A tyrosine on one helix of the target, a sensory transduction regulator from Porphyromonas, lies amid phenylalanines and alanines in a largely nonpolar site with charged edges. A minibinder of 71 residues is modelled against this surface. All structures and binding outcomes here are computed predictions, and none has been tested by experiment.

Target sequence: MSLFDRFTKKENKTFAPSSVLPAIIETLNQAGYKAQRDTDVCVVYDDDGLYCYFWYSERDPEFLLAQVCFQRETIPTGSELLLHQVCAKVNASQKAGKAYIDEKGDLMLTVEALIPSGSPIDRLALHMAKALAAATAFFYFTYRDLTGDKTE

Starting binder sequence: MSDKYPRRISPGRRAADAILLYIAVRFFDSPEEFREFLKETGRLHEYEEFLEALKKYGLSYEEMLENRVKR

Here is the predicted structure of the unmutated complex.
């Protein structure tokens, strides 16, 4: 192109609310995550056998959520108190990840982001997926450390 | 009933097994690297659990590494 174009700084992409989930799908698929639209407000992706989700609603356009859920009955023994204690340790140590037990008793691991206009949604989604993976690993090892002699 | 989305883990797997297998394939490039990490962090007994999980579900670590997301 022109010399003028060479010296101008490239601006970040801007995504309208309706383009957020499509942009996430495209970026995740370019990275190999096998992402697809699950509903109007949800994308599912496969992170090496771990099925994770991005949630986004145009009715709440400045909030983006990545999550993975493990049903309580699939988690080995251990007291409910220990499970909550592990979640608290994850929350205290992980930069972006959050862990909690939801109203059904299931384990929720999340990464939440506020995304004002101009946010680089495509790059952010990749960082959120990485943070979710790290929180999941940290949860597991913390759980093993606190329940190791009780995992039977 | 049919299996519908969302699917969180392959049916029939315990969460601990699924996460252990996930960690091995997601964060390590070989059995030797994974085992060394577990040994250095005082978790070498978890390598035996990893091998048992592979056997339980009929999985090959080599195939999992070959098919993993390229990052």
């Amino acid at each position: 192109m022109s010399l003028f174009d060479r010296f101008t700084k490239k601006e970040n992409k801007t995504f309208a609310p309706s383009s957020v989930l499509p942009a996430i799908i495209e970026t995740l698929n370019q990275a190999g995550y096998k992402a697809q639209r699950d509903t109007d407000v949800c994308v599912v992706y496969d992170d090496d056998g771990l099925y994770c989700y991005f949630w986004y609603s145009e009715r709440d356009p400045e909030f983006l959520l990545a999550q993975v859920c493990f049903q309580r009955e699939t988690i080995p023994t251990g007291s409910e108190l220990l499970l909550h204690q592990v979640c608290a340790k994850v929350n205290a140590s992980q930069k972006a990840g959050k862990a909690y037990i939801d109203e059904k008793g299931d384990l929720m691991l999340t990464v939440e982001a506020l995304i004002p206009s101009g946010s680089p949604i495509d790059r952010l989604a990749l960082h959120m997926a990485k943070a979710l993976a790290a929180a999941t690993a940290f949860f597991y090892f913390t759980y093993r450390d606190l329940t190791g002699d009780k995992t039977e | 009933m049919s299996d519908k989305y969302p699917r969180r883990i392959s049916p029939g797997r315990r969460a601990a097994d699924a996460i252990l297998l996930y960690i091995a394939v997601r964060f390590f490039d070989s059995p030797e690297e994974f085992r060394e990490f577990l040994k250095e962090t005082g978790r070498l007994h978890e390598y035996e659990e990893f091998l048992e999980a592979l056997k339980k579900y009929g999985l090959s670590y080599e195939e999992m590494l070959e098919n993993r997301v390229k990052r």

At the start, the binder's first helix sets Ile19, Leu20 and Ile23 against that tyrosine, target Tyr140, while its third helix forms salt bridges with target Arg144 and Asp145. Each mutant is made from, and compared with, the best binder so far, called the parent.

The first mutant carries p.Ile19Met/p.Arg43Lys, and the prediction is reduced binding. In the first helix, methionine keeps isoleucine's contacts with target Phe70 and Tyr140 but trades Thr136 for Phe139. In the third, lysine preserves the salt bridge to target Asp145. Flexible methionine may fit less snugly than branched isoleucine, although the two effects cannot be separated.

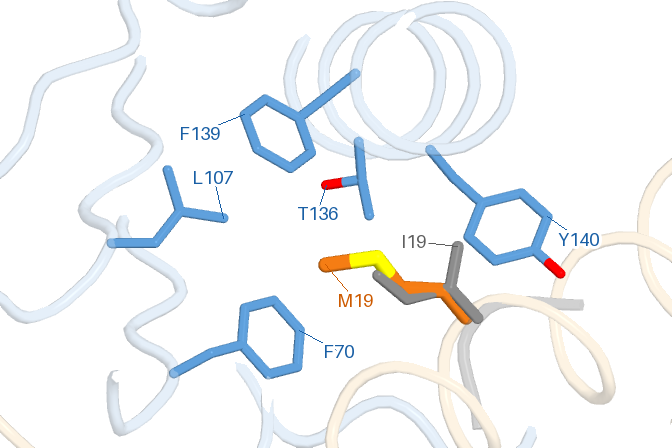
Position 19 in p.Ile19Met near target Phe70, Thr136, Phe139 and Tyr140, with the old side chain gray, the new one orange and target residues blue. Dashes in these pictures mark polar contacts in a single prediction; the text goes by what most predictions agree on, which may be fewer bonds.

The binder is altered by p.Arg14Asn/p.Ala15Pro, and its predicted grip stays about the same. Loop residue Arg14 only grazes the target, so asparagine has little to lose. Proline in the first helix still meets target Phe70 and Thr74, but gives up the Ile75 contact and the backbone hydrogen bond to Thr74. The parent is retained.

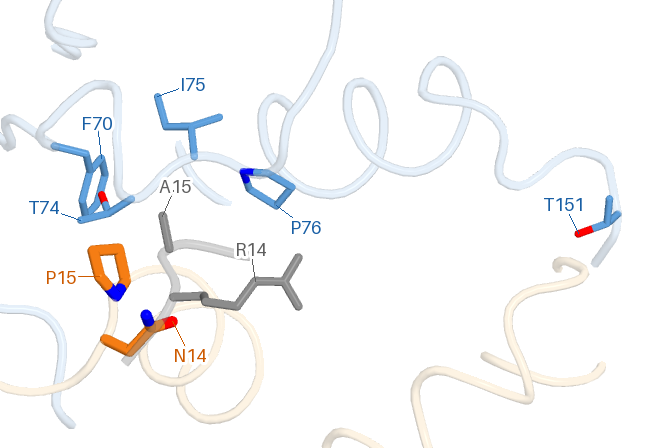
The p.Arg14Asn/p.Ala15Pro pair beside target Phe70, Thr74, Ile75 and Pro76.

With p.Ile23Trp/p.Phe27Tyr, predicted binding weakens sharply. In the parent's first helix, Ile23 rests against target Ala137, Tyr140 and Phe141, and Phe27 covers target Ala133 and Ala137. The mutant cannot be placed reliably. Close packing over these alanines plausibly leaves little room for a bulky indole or an added hydroxyl.

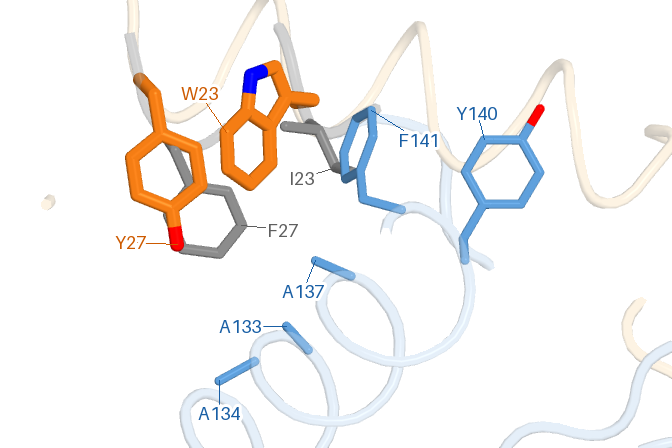
The p.Ile23Trp/p.Phe27Tyr pair with target Ala133, Ala137, Tyr140 and Phe141.

If the binder acquires p.Arg26Gly/p.Lys70Arg, the complex is expected to be far less stable, and its geometry is uncertain. Glycine removes the salt bridge from binder position 26 to target Asp47 and may also loosen the first helix. Binder Lys70, in the tail, only brushes target Ala31, making that mutation the less likely cause.

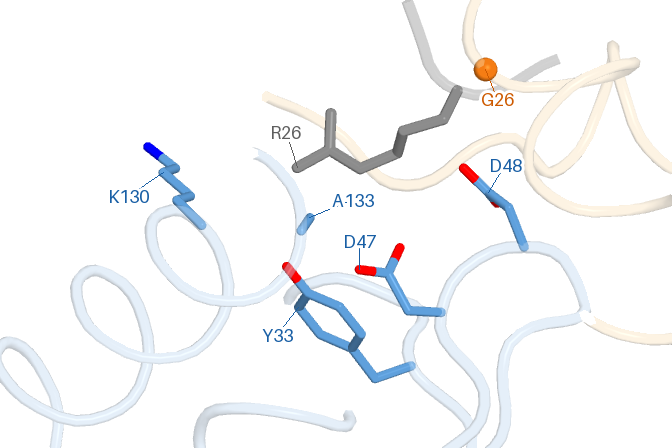
The site of p.Arg26Gly near target Asp47, Asp48 and Ala133.

For p.Arg13Asp/p.Arg43Ala, predicted affinity falls below the parent's. Binder Arg13 is a loop residue at the fringe of the site, whereas Arg43 lies against target Phe141 and pairs with Asp145. Alanine is too short and uncharged to do the same, a possible explanation that lacks a dependable mutant model to support it.

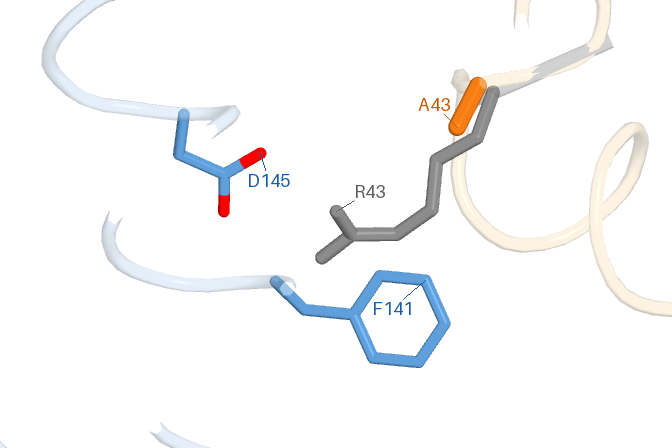
The p.Arg43Ala mutation laid onto the parent's pose, beside target Phe141 and Asp145.

The next mutant carries p.Arg13Val/p.Arg26Lys, and the prediction is enhanced binding. Valine, like arginine before it, hardly engages target Thr74. Lysine bridges both target Asp47 and Asp48 and touches Ala133, where arginine bridges only Asp47. This arrangement may outweigh the loss of binder Arg71's bridges to the same aspartates. Both mutations are carried forward.

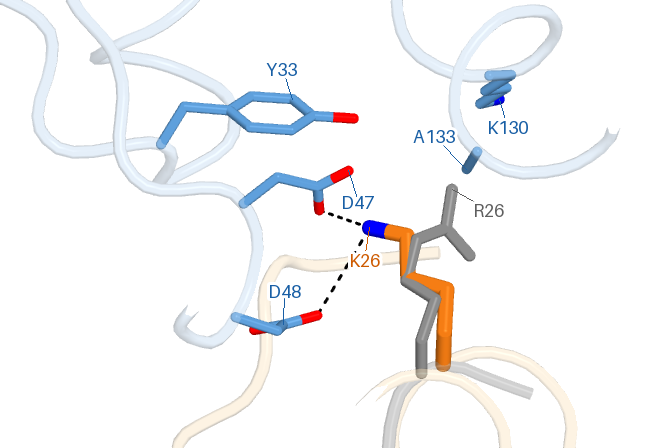
The site of p.Arg26Lys with target Asp47, Asp48 and Ala133.

Altering the binder by p.Arg7Pro/p.Arg8Leu leaves its modelled grip much as it was. In the N-terminal loop, proline forfeits salt bridges to target Asp102 and Asp106 but also ends a close approach to the like charge of Lys104. The binder shifts, and its residue 8 moves from target Tyr53 to Leu50. Gains and losses may cancel, and the parent stays.

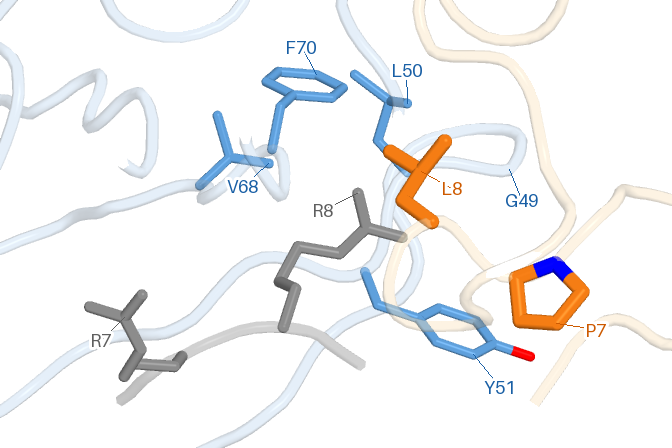
The p.Arg7Pro/p.Arg8Leu pair near target Leu50 and Tyr51, with the parent laid onto the new pose.

With p.Tyr22Glu/p.Val25Leu, computed binding is much weaker, and no trustworthy placement emerges. In the parent's first helix, Tyr22 hydrogen-bonds to target Asp47 and contacts Asp48, Leu50 and Ala133, while Val25 leans on target Asp48. Glutamate would remove the ring and bring negative charge toward two aspartates, a likely penalty, though leucine may contribute.

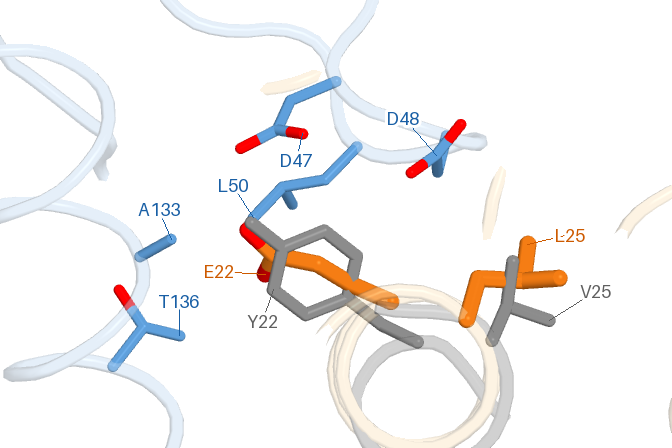
The p.Tyr22Glu/p.Val25Leu pair beside target Asp47, Asp48, Leu50 and Ala133.

Should the binder acquire p.Arg7Pro/p.Ala16Ile, the complex is predicted to be far more stable. Alanine in the first helix reaches only target Pro76, whereas isoleucine also reaches Tyr140 and Tyr143. Proline again sheds the loop's salt bridges, and the binder repositions. Since the earlier mutant containing p.Arg7Pro is neutral, added nonpolar burial at position 16 is the likelier cause, although it is not tested alone. This mutant becomes the parent.

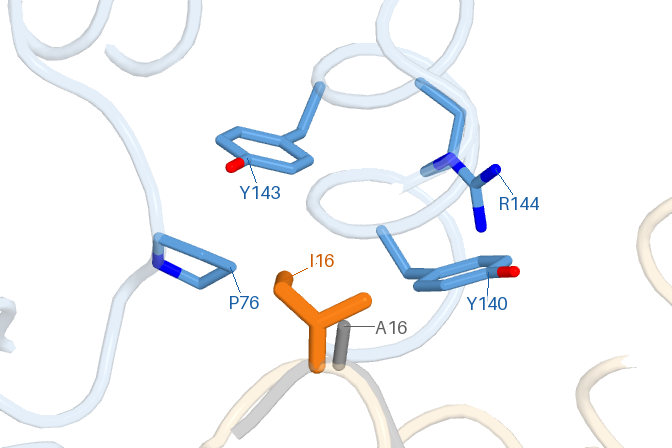
The site of p.Ala16Ile among target Pro76, Tyr140, Tyr143 and Arg144.

For p.Asp3Ser, predicted affinity remains near the parent's. Aspartate in the N-terminal loop skims target Lys104, while serine hydrogen-bonds to target Asp102 and Asp106. Such bonds may do little more than replace bonds to water, and the mutation is not kept.

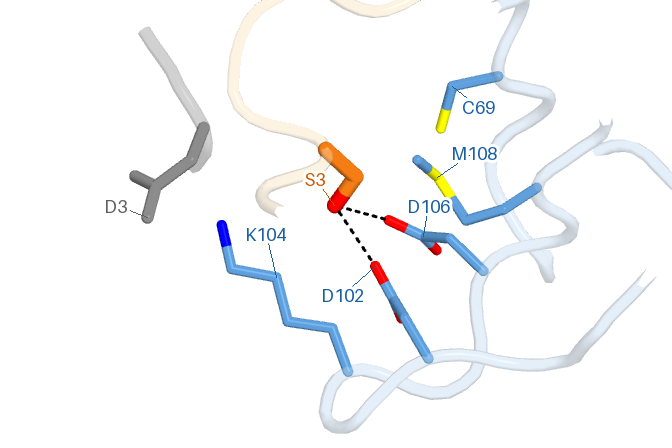
The p.Asp3Ser mutation near target Asp102, Lys104 and Asp106, with the parent laid onto the new pose.

Turning to p.Arg14Glu/p.Ile16Arg, the prediction is greatly reduced binding. Binder residue 14 remains peripheral. Arginine at position 16 keeps target Pro76 but loses Tyr140 and Tyr143, and sits close to target Arg144. Lost packing and charge repulsion probably combine, consistent with a preference for a nonpolar side chain here.

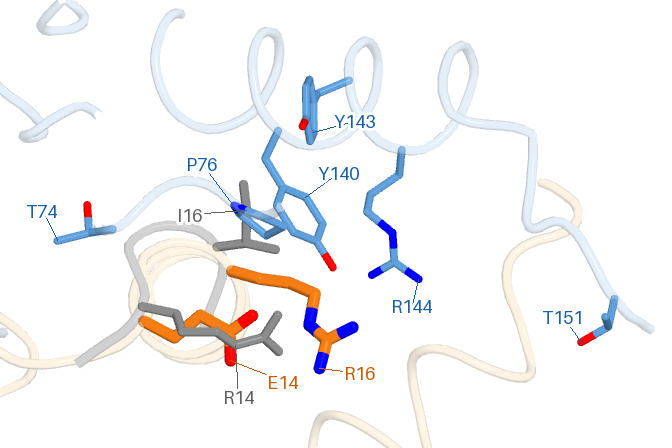
The p.Arg14Glu/p.Ile16Arg pair with target Pro76, Tyr140, Tyr143 and Arg144.

The binder is altered by p.Arg14His/p.Leu20Met, and its predicted grip loosens. Histidine makes the same glancing approach to target Thr74 and Pro76 as arginine, and methionine in the first helix meets target Tyr140 as leucine does. The contacts do not explain the decline.

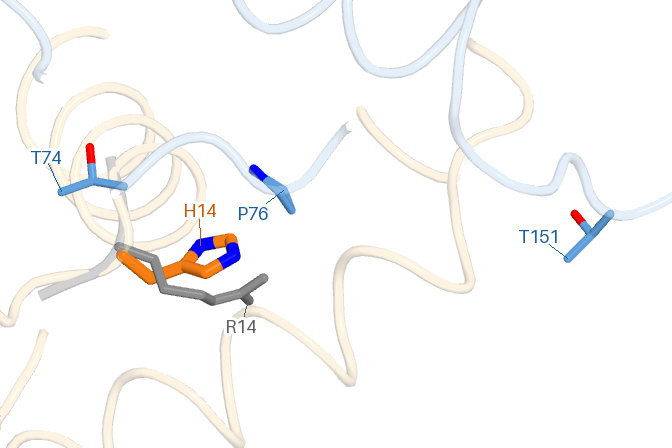
The site of p.Arg14His near target Thr74, Pro76 and Thr151.

With p.Arg8Ile, modelled binding holds steady. This loop position exchanges contact with target Cys69 for Gly49 and Leu50, apparently an even trade, and the parent is unchanged.

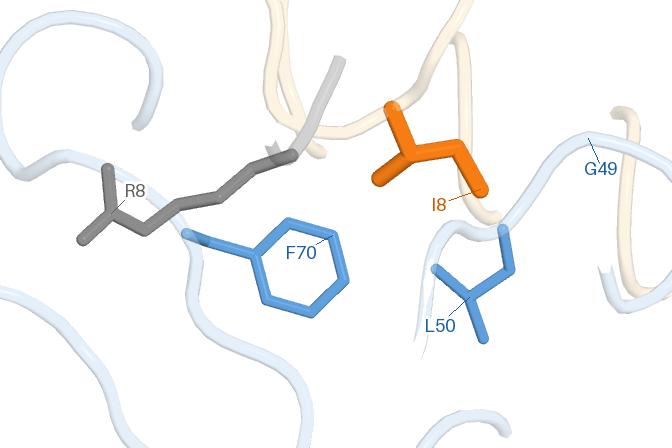
The p.Arg8Ile mutation beside target Gly49, Leu50 and Phe70, with the parent laid onto the new pose.

Assuming the binder acquires p.Tyr22His/p.His45Glu, the complex is expected to be about as stable as before. Histidine at position 22 preserves tyrosine's packing and its hydrogen bond to target Asp47, adding another to that residue's backbone. Glutamate in the third helix loses only a marginal contact with target Arg144. Either polar ring seems to serve at position 22, and neither mutation is adopted.

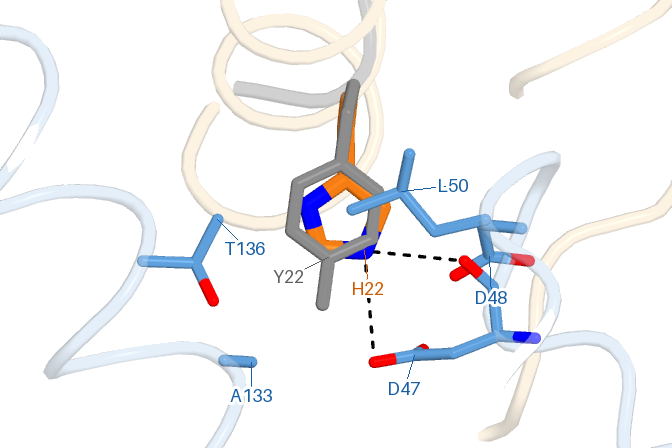
The site of p.Tyr22His with target Asp47, Asp48, Leu50 and Ala133.

For p.Ile9Asn, predicted affinity improves over the parent. Isoleucine in the N-terminal loop lies against target Phe70 and Thr74. Asparagine contacts target Leu50 and Phe70 and hydrogen-bonds to the backbone of Tyr51 and Cys69. Its amide can both donate and accept hydrogen bonds, and probably fastens the loop to these target strands. The mutation is carried forward.

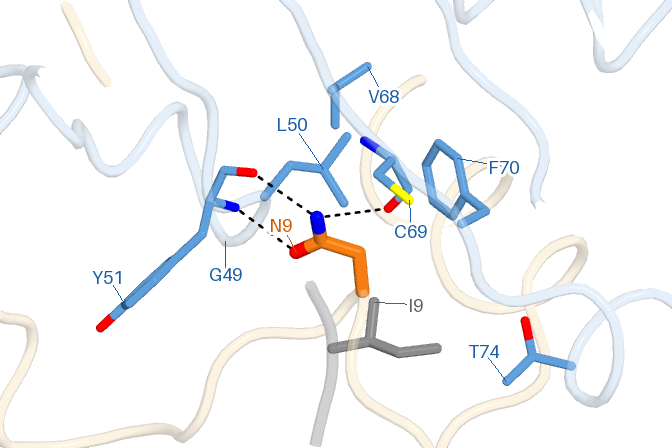
The site of p.Ile9Asn among target Leu50, Tyr51, Cys69 and Phe70.

Another mutant carries p.Ile19Ala/p.Val69Lys, and the prediction is reduced binding. Alanine in the first helix retains target Tyr140 but no longer reaches Phe70 or Thr136. In the tail, lysine loses valine's contacts with target Tyr33 and Asp48, including a backbone hydrogen bond. Either loss could account for the result.

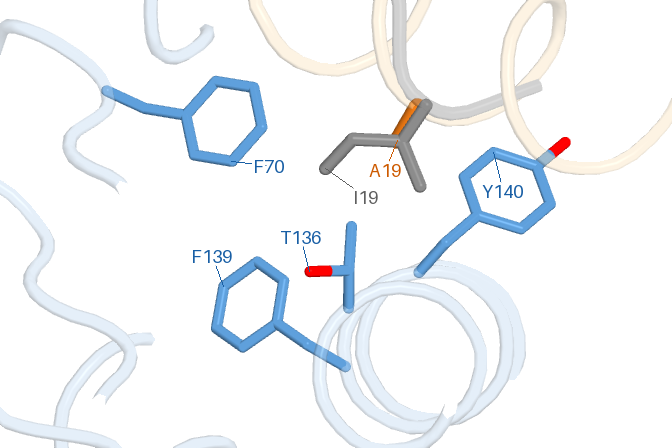
The site of p.Ile19Ala beside target Phe70, Thr136 and Tyr140.

Altering the binder by p.Met1Phe leaves its computed grip essentially unchanged. Both side chains lie on target strand residues Val44, Tyr45 and Tyr51, with phenylalanine exchanging Asp46 for Gln36. The terminus appears to accept either nonpolar group, and the parent is retained.

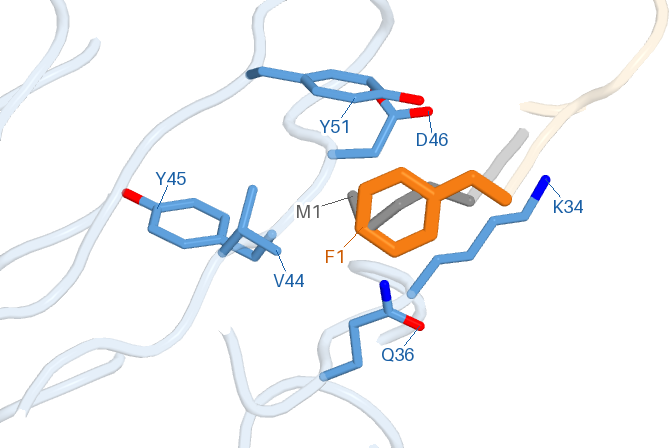
The site of p.Met1Phe near target Gln36, Val44, Tyr45 and Tyr51.

The best design overall carries p.Arg7Pro/p.Ile9Asn/p.Arg13Val/p.Ala16Ile/p.Arg26Lys. It is predicted to bind far better than the starting binder, and its interface is modelled with confidence.

Final binder sequence: MSDKYPPRNSPGVRAIDAILLYIAVKFFDSPEEFREFLKETGRLHEYEEFLEALKKYGLSYEEMLENRVKR

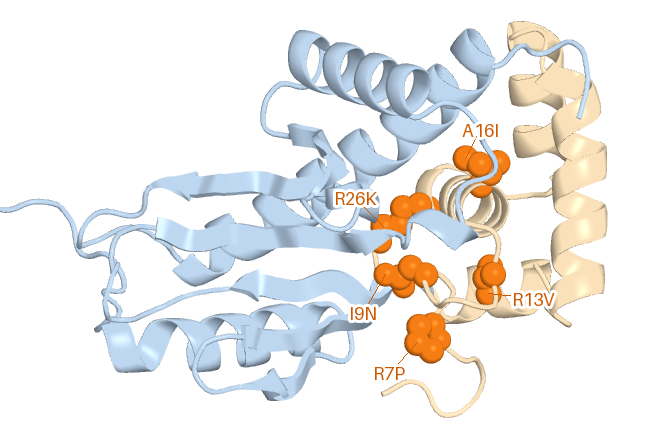
The whole final complex, with the target pale blue, the binder pale orange and side chains that differ from the start as orange spheres.

The predictions favor a binder whose first helix presents a closely fitted nonpolar face. Isoleucine at binder position 16 spans target Pro76, Tyr140 and Tyr143, while binder Ile19, Leu20, Ile23 and Phe27 cover the surface formed by target Phe70, Ala133, Thr136, Ala137, Tyr140 and Phe141. Near target Asp47 and Asp48, they favor a hydrogen-bonding ring at binder position 22 and lysine at 26. Asparagine at binder position 9 secures the loop to the target backbone, and binder Arg43, Glu46 and Glu49 complement target Asp145 and Arg144.

The changes to avoid, all inferred from paired mutations, are positive charge at binder position 16, negative charge at 22, larger rings at 23 and 27, methionine at 19 or 20, and removal of the side-chain contacts at 19, 26, 43 or 69. The substitutions tried at binder positions 1, 3 and 8 rearrange contacts with little predicted benefit.